Side-chain swaps in a minibinder against the Methyloversatilis tail terminator

The target was the tail terminator from Methyloversatilis, possibly a single domain of it: MSRARIRKLFESRLKNWADSETPAVPIAWENTNFDPPKGQPWMRCTLIPADTESEYVEGADRRYVGVLALNLFVPRGQGAGPAEAIVAELEALFPANLTLTDSGFTVRTTTPLSAGRADPEPDVFGVPMSLRYYAQT

The starting design was a 63-residue minibinder: NKLVKLNIKLISEDKDGKYKKYRFTLYYLDKGKLKKYRFEQDGFVSERFARRFLETVIKHLLQ

Co-folded model of the target and the binder:
Amino acid sequence: MSRARIRKLFESRLKNWADSETPAVPIAWENTNFDPPKGQPWMRCTLIPADTESEYVEGADRRYVGVLALNLFVPRGQGAGPAEAIVAELEALFPANLTLTDSGFTVRTTTPLSAGRADPEPDVFGVPMSLRYYAQT
Amino acid sequence: NKLVKLNIKLISEDKDGKYKKYRFTLYYLDKGKLKKYRFEQDGFVSERFARRFLETVIKHLLQ
């Protein structure tokens, strides 16, 4: 299924980045059990498919448009620097026009990853981030 | 596309009440016609964070 291939491509790229961090950044993947860690950054990763009728042809090509959403949560009380550093790395990881390919299947980012307003919660600062993607079979 | 109205509705909570699932409904104008887009997402610590999340994704969903 093309949605599963889109998910695999984005999640693999994000996981490789997260595992290479020091310390590694835990990720809550969609529809999995996850215990958020205390005292360290962690993220939630989701895919939001969008409806599209552009360039749809019966029995020929399918177009898949949607949003990759990353919610970053960092511990309170450490200033803005740690969250800003992670956000900057993620913005570099997912620029506009990024092309991800698996066996001839291609997904492309049509916007850069961008961050919204940080949200101070009781225990964490949350930073929502998102990008738009496009894939065609 | 121009956003006309949005609605955020709590659907459920996990067993601990820490993480919430919301339904998002967007009403927007597409070439003068009123249209609706609806989706659900879980993993939100609060409605306030869900709104900030929605602010980041609206621009991508409404082209």
């Amino acid at each position: 299924m093309s949605r599963a291939r889109i998910r695999k491509l984005f999640e693999s790229r994000l996981k490789n980045w997260a595992d290479s961090e020091t310390p590694a950044v835990p990720i809550a993947w969609e529809n999995t059990n996850f215990d958020p860690p205390k005292g360290q950054p962690w993220m939630r990763c989701t895919l939001i498919p969008a409806d599209t009728e552009s360039e749809y042809v019966e029995g020929a090509d399918r177009r898949y448009v949607g949003v990759l959403a990353l919610n970053l949560f960092v511990p309170r009380g450490q200033g803005a620097g740690p969250a800003e550093a992670i956000v900057a790395e993620l913005e570099a990881l997912f620029p506009a026009n990024l092309t991800l390919t698996d066996s001839g299947f291609t997904v492309r980012t049509t916007t850069p990853l961008s961050a919204g307003r940080a949200d101070p919660e009781p225990d964490v600062f949350g930073v929502p981030m998102s990008l738009r993607y496009y894939a065609q079979t | 596309n121009k956003l006309v109205k949005l609605n955020i509705k709590l659907i459920s909570e996990d067993k601990d009440g820490k993480y919430k699932k919301y339904r998002f409904t967007l009403y927007y104008l597409d070439k003068g016609k009123l249209k609706k887009y609806r989706f659900e997402q879980d993993g939100f610590v609060s409605e306030r964070f869900a709104r900030r999340f929605l602010e980041t994704v609206i621009k991508h969903l409404l082209q």

Every structure and binding outcome described here was computed rather than measured.

The first step set Thr56Asn against the starting design, and predicted binding was far stronger. On the binder's helix, threonine had rested on the target's Pro128 and hydrogen-bonded to Ser130 through its own backbone. Asparagine kept these contacts, added hydrogen bonds to Ser114 and Ser130, and lay against Gly116 and Met129. The gain may have come from an amide that suited the exposed backbone there, or from ridding the helix of a β-branched residue. This became the working design.

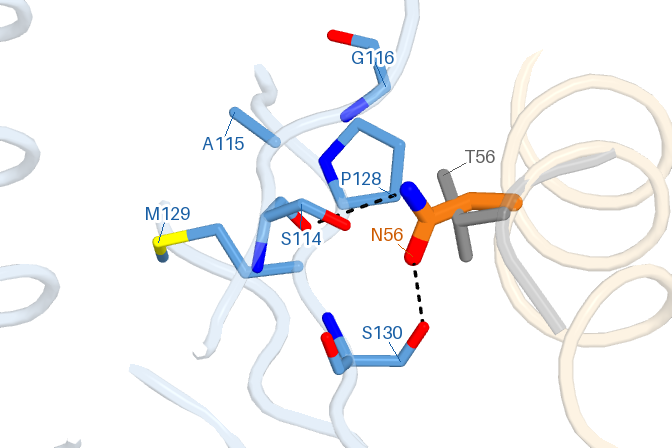
Thr56Asn near the target's Ser114, Gly116, Pro128 and Ser130, with the old side chain gray, the new one orange and target residues blue. Dashes in these pictures mark polar contacts in a single prediction; the text follows the consensus of the predictions, so the two can differ.

The bottom line on Val45Pro was improved predicted binding. In the loop before the binder's helix, proline lay against the target's Phe73 and Glu121, just as valine had. Elsewhere, the binder's His60 gained a hydrogen bond to target Ser114, while its Arg48 and Phe49 lost contacts with Asp119. These shifts did not clearly explain the gain. The swap was carried forward.

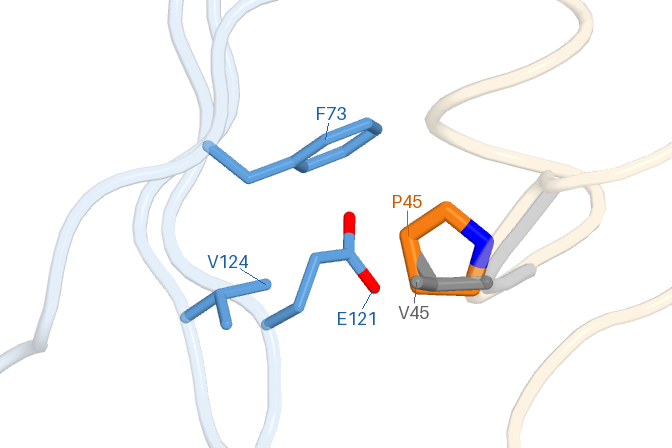
Val45Pro beside the target's Phe73, Glu121 and Val124.

When the binder took on Gly43Tyr/Arg52Leu, the modelled result was an improvement in binding. The loop glycine had hardly reached the target, whereas tyrosine settled against Ala28, Phe34, Pro36, Trp42 and Arg44 and hydrogen-bonded to the backbone of Phe34. On the helix, leucine gave up arginine's salt bridge to target Asp119 but removed a positive charge from beside target Arg117, and it touched both residues. Covering an aromatic patch and easing repulsion were both plausible benefits, though neither was tested alone. Both swaps joined the working design.

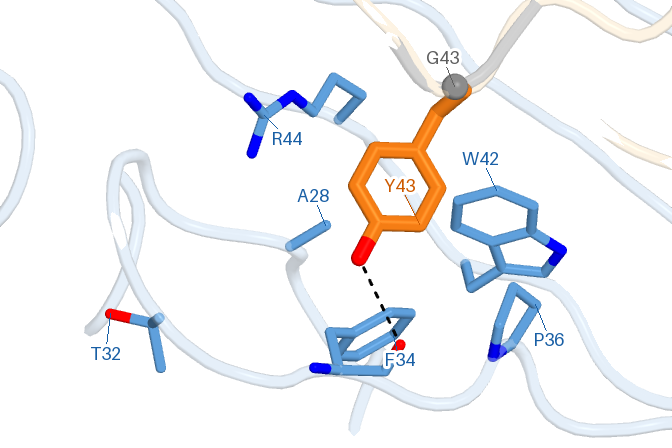
Gly43Tyr among the target's Ala28, Phe34, Pro36, Trp42 and Arg44.

The Tyr19Trp variant showed essentially unchanged predicted binding. This binder loop residue already leaned on the target's Pro36 and Trp42, and the larger ring extended to Phe73 and Val124. The extra reach brought no evident benefit, so tyrosine stayed.

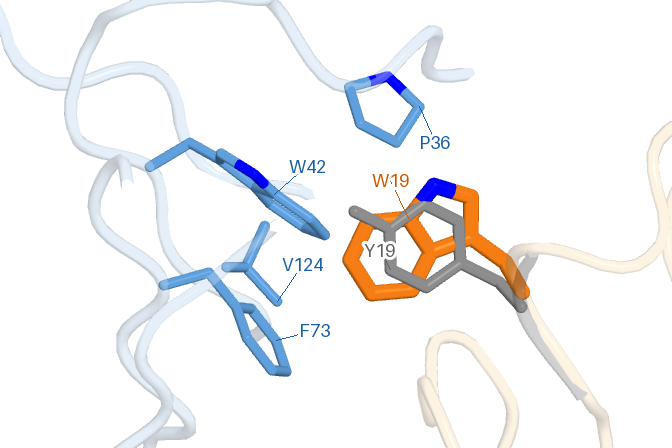
Tyr19Trp with the target's Pro36, Trp42, Phe73 and Val124.

With Lys33Arg/Gln41Glu, the modelled grip was no tighter or looser than before. Both positions lay on the binder's third strand, where neither lysine nor arginine at 33 made lasting contact with the target. Glutamate at 41 kept glutamine's hydrogen bond to target Thr46, lost the one to Asn71 and formed a salt bridge with Arg44. The binder's Asp42 lost its own bridge to that arginine, suggesting a simple exchange of partners. Neither swap was kept.

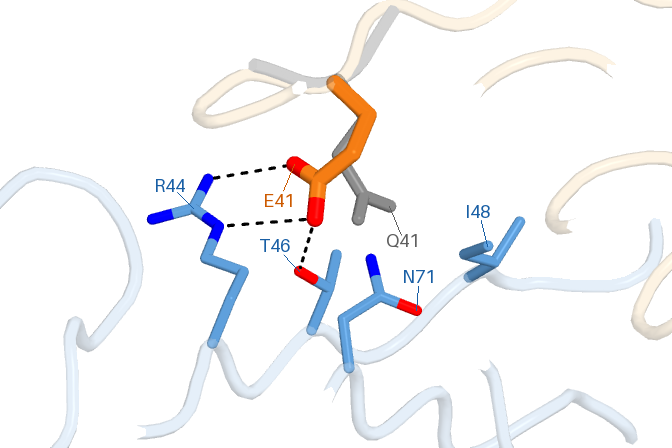
Gln41Glu near the target's Arg44, Thr46 and Asn71.

Tyr37His/Phe44Gln was predicted to be equivalent to the working design. On the binder's third strand, histidine preserved tyrosine's hydrogen bond to the backbone of target Pro49 and rested on Ala50 instead of Ile48. Either ring could evidently supply that bond. At loop position 44, both side chains only grazed target Asn71. The pair was set aside.

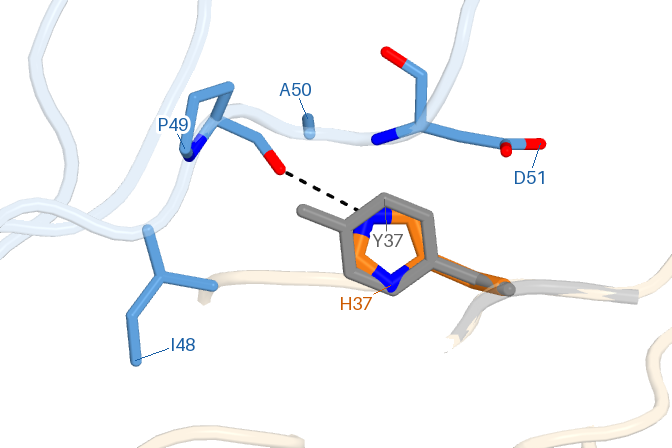
Tyr37His alongside the target's Ile48, Pro49 and Ala50.

For Ser46Arg, the computed verdict was that binding was unaffected. The binder's loop serine had hydrogen-bonded to target Glu121, and arginine made salt bridges with both Glu121 and Asp119. Exposed charge pairs often yield little because water competes for them, and the binder's Leu61 also lost contact with target Ile48 and Ala50. Serine remained.

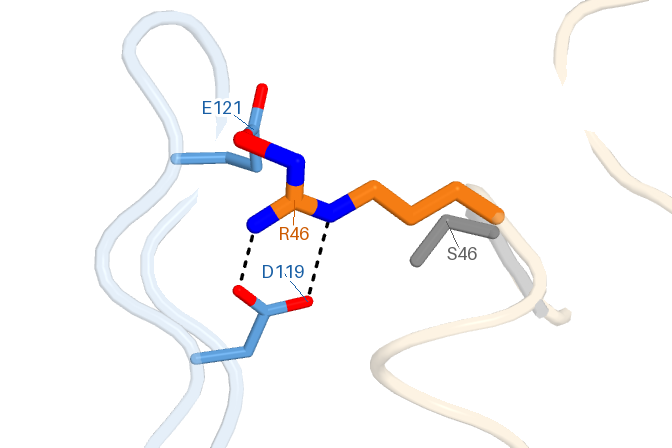
Ser46Arg next to the target's Asp119 and Glu121.

Giving the binder Lys31Arg produced no real change in predicted binding. Neither side chain at this loop position engaged the target consistently, and the charge was conserved. The working design stood.

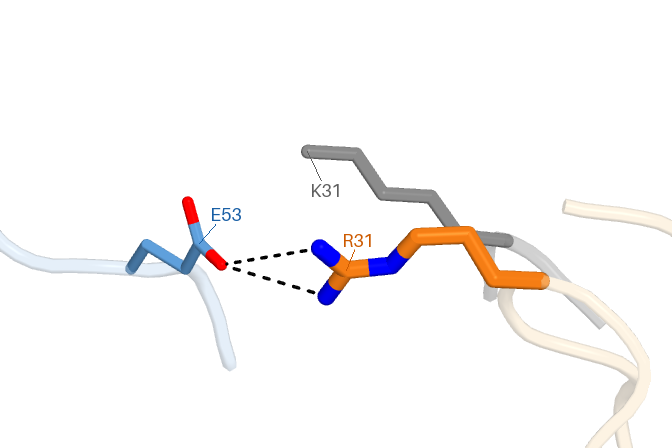
Lys31Arg with the target's Glu53.

The Pro45Asn/Asn56Ala variant showed about the same modelled binding as the working design. Asparagine at binder position 45 only brushed the target's Phe73 and Glu121, where proline had sat snugly. Alanine at 56 lost the amide's hydrogen bonds to target Ser114 and Ser130, retaining the backbone bond to Ser130 and contact with Pro128. New links from the binder's Ser46 and Arg48 to target Asp119 and Glu121 may have compensated. Even so, the step cast doubt on the amide's bonds as the sole source of the first gain, and left removal of threonine a credible explanation. Neither swap was adopted.

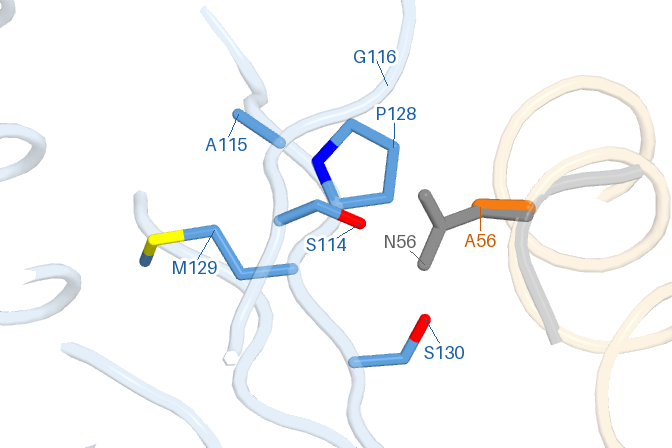
Asn56Ala near the target's Ser114, Gly116, Pro128 and Ser130.

The Phe39Ile variant's predicted hold on the target was neither firmer nor weaker. From the binder's third strand, isoleucine pressed against target Ile48 as phenylalanine had, suggesting that this nonpolar contact did not require a ring. Phenylalanine was retained.

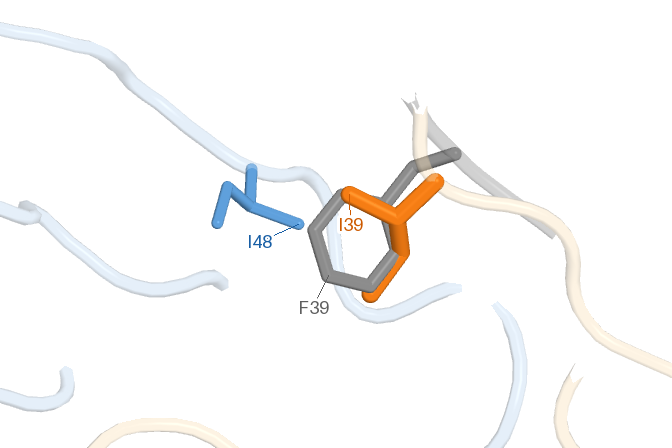
Phe39Ile against the target's Ile48.

Compared with the working design, Tyr19Phe/Gln63Arg came out equivalent in the predictions. Phenylalanine at binder position 19 still met the target's Pro36 and Trp42, so the hydroxyl appeared dispensable. At the binder's C-terminus, arginine lay against target Arg132 as glutamine had, now with like charges close together, a repulsion that a mobile chain end might soften. The pair was not taken up.

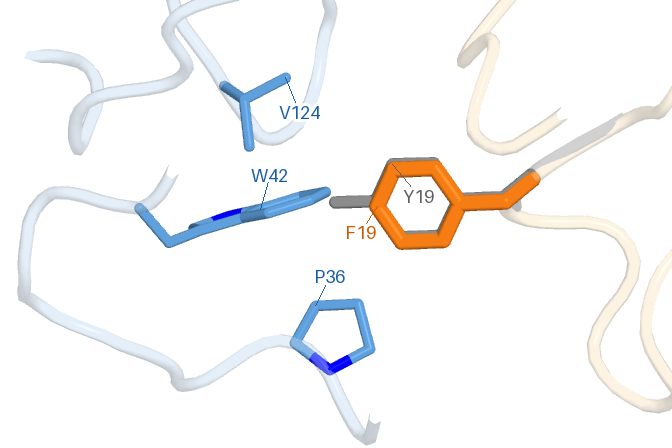
Tyr19Phe with the target's Pro36, Trp42 and Val124.

The upshot of Gln41Glu alone was no appreciable effect on predicted binding. The binder's glutamate again held its bond to target Thr46, dropped Asn71 and took over the Arg44 salt bridge from binder Asp42. This supported the reading that the new charge pair merely replaced an old one. Glutamine stayed.

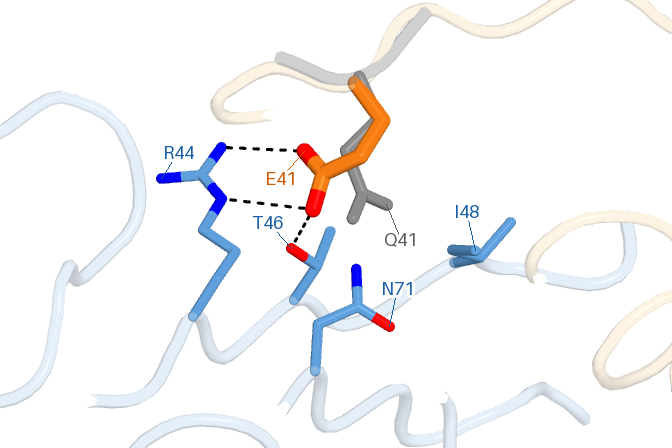
Gln41Glu beside the target's Arg44, Thr46 and Asn71.

Putting Phe39Lys into the binder led to a predicted loss of binding. Lysine did not maintain phenylalanine's contact with target Ile48 or find another steady partner, and the binder's nearby Gln41 lost its hydrogen bond to Thr46. Since isoleucine had been tolerated, the position seemed to need a hydrophobic side chain. The swap was dropped.

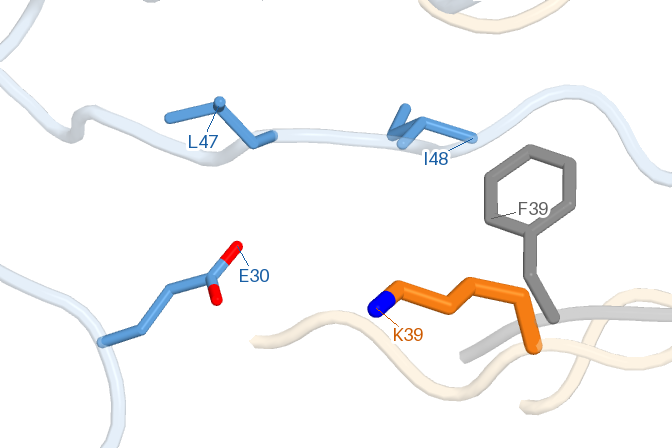
Phe39Lys with the target's Glu30, Leu47 and Ile48.

The Leu26Ile variant showed effectively unchanged computed binding. On the binder's second strand, neither isomer was in regular contact with the target. A salt bridge appeared elsewhere, between binder Arg48 and target Glu121, without shifting the outcome. Leucine was kept.

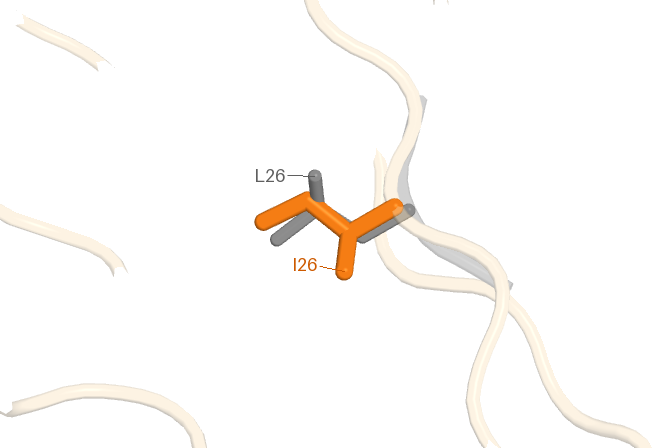
Leu26Ile, with no target residue close enough to be drawn.

With Phe53Leu, the predicted grip was looser than before. From the binder's helix, phenylalanine had only skimmed the target's Ile48, Ala69, Asn71 and Pro128, and leucine actually sat more closely against all but Ile48. However, the binder's Asn56 lost contact with target Pro128 and Met129. The ring may have helped seat the helix, though the contacts did not settle the cause. Phenylalanine remained.

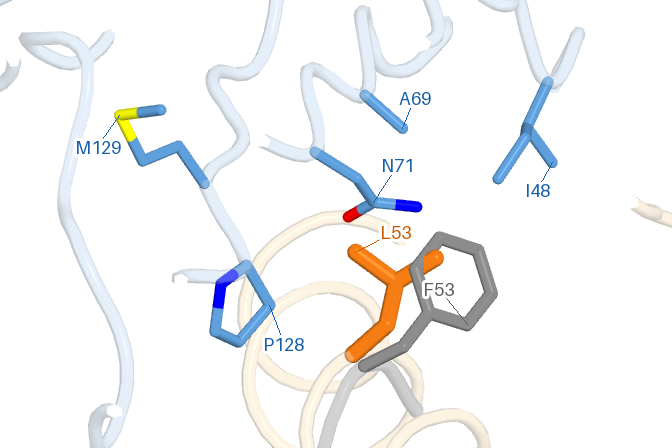
Phe53Leu among the target's Ile48, Ala69, Asn71 and Pro128.

Pro45Arg was modelled as equivalent to the working design. In the binder's loop, arginine left target Phe73, stayed against Glu121 and formed a salt bridge with Asp123, perhaps trading one useful contact for another. Proline therefore did not appear uniquely suited here, but it was retained.

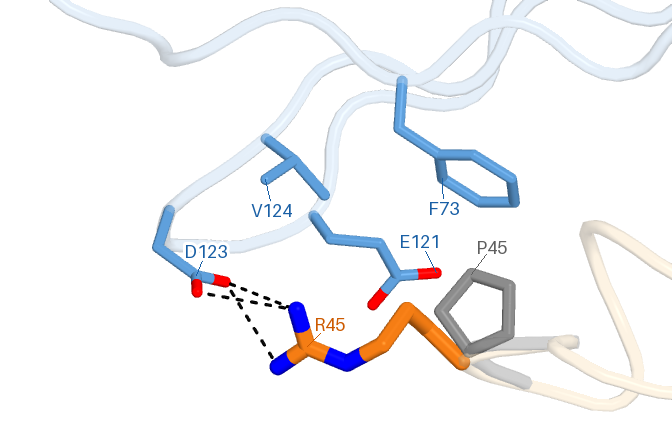
Pro45Arg near the target's Phe73, Glu121 and Asp123.

The net result of Gln41Glu/Leu52Ile was that predicted binding was unaffected. The binder's glutamate once more displaced Asp42 as the partner of target Arg44. Isoleucine on the helix kept leucine's contacts with target Arg117 and Asp119 and reached Pro128, which the binder's Asn56 ceased to touch. Both swaps appeared only to redistribute contacts, and neither was carried forward.

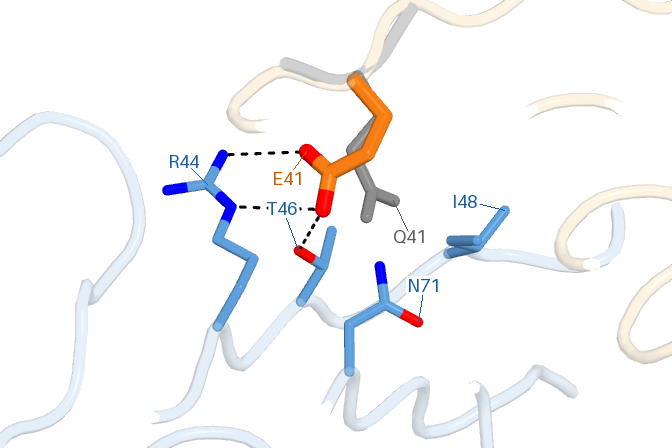
Gln41Glu with the target's Arg44, Thr46 and Asn71.

The best design overall carried Gly43Tyr/Val45Pro/Arg52Leu/Thr56Asn. It had a confidently modelled interface and was predicted to bind far better than the starting design: NKLVKLNIKLISEDKDGKYKKYRFTLYYLDKGKLKKYRFEQDYFPSERFARLFLENVIKHLLQ

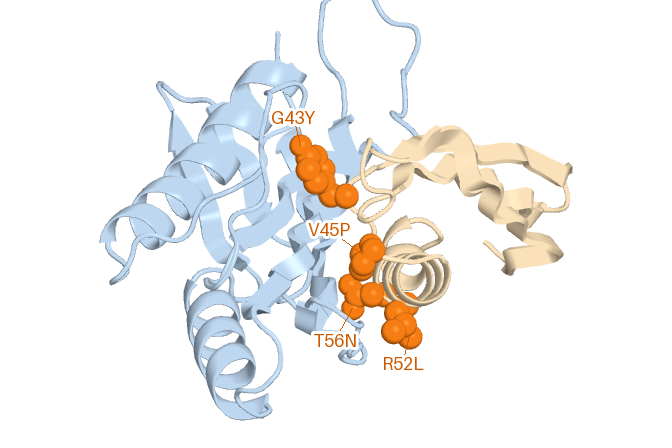
The final complex, with the target pale blue, the binder pale orange and the side chains that differ from the start as orange spheres.

The predictions favored a binder that covered the target's strands with nonpolar side chains and met exposed backbone with hydrogen bonds. On the helix, that meant phenylalanine at 53 and asparagine at 56, facing target Ser114 and Ser130, although alanine at 56 was tolerated in a paired swap. Position 39 needed a hydrophobic residue against target Ile48. Tyrosine at 43, on the target's Phe34, Pro36 and Trp42, was favored together with an uncharged aliphatic residue at 52, beside target Arg117. Position 45 did better with proline than valine and also accepted arginine, while every aromatic tried at 19 served. The binder's Phe49, His60 and Leu61 also made broad contact with the target, but were never varied.

The choices to avoid were lysine at 39, leucine at 53, and a return to threonine at 56, valine at 45 or the Gly43 and Arg52 pair. New salt bridges from positions 41, 45 and 46, and conservative swaps away from the interface, offered no predicted advantage.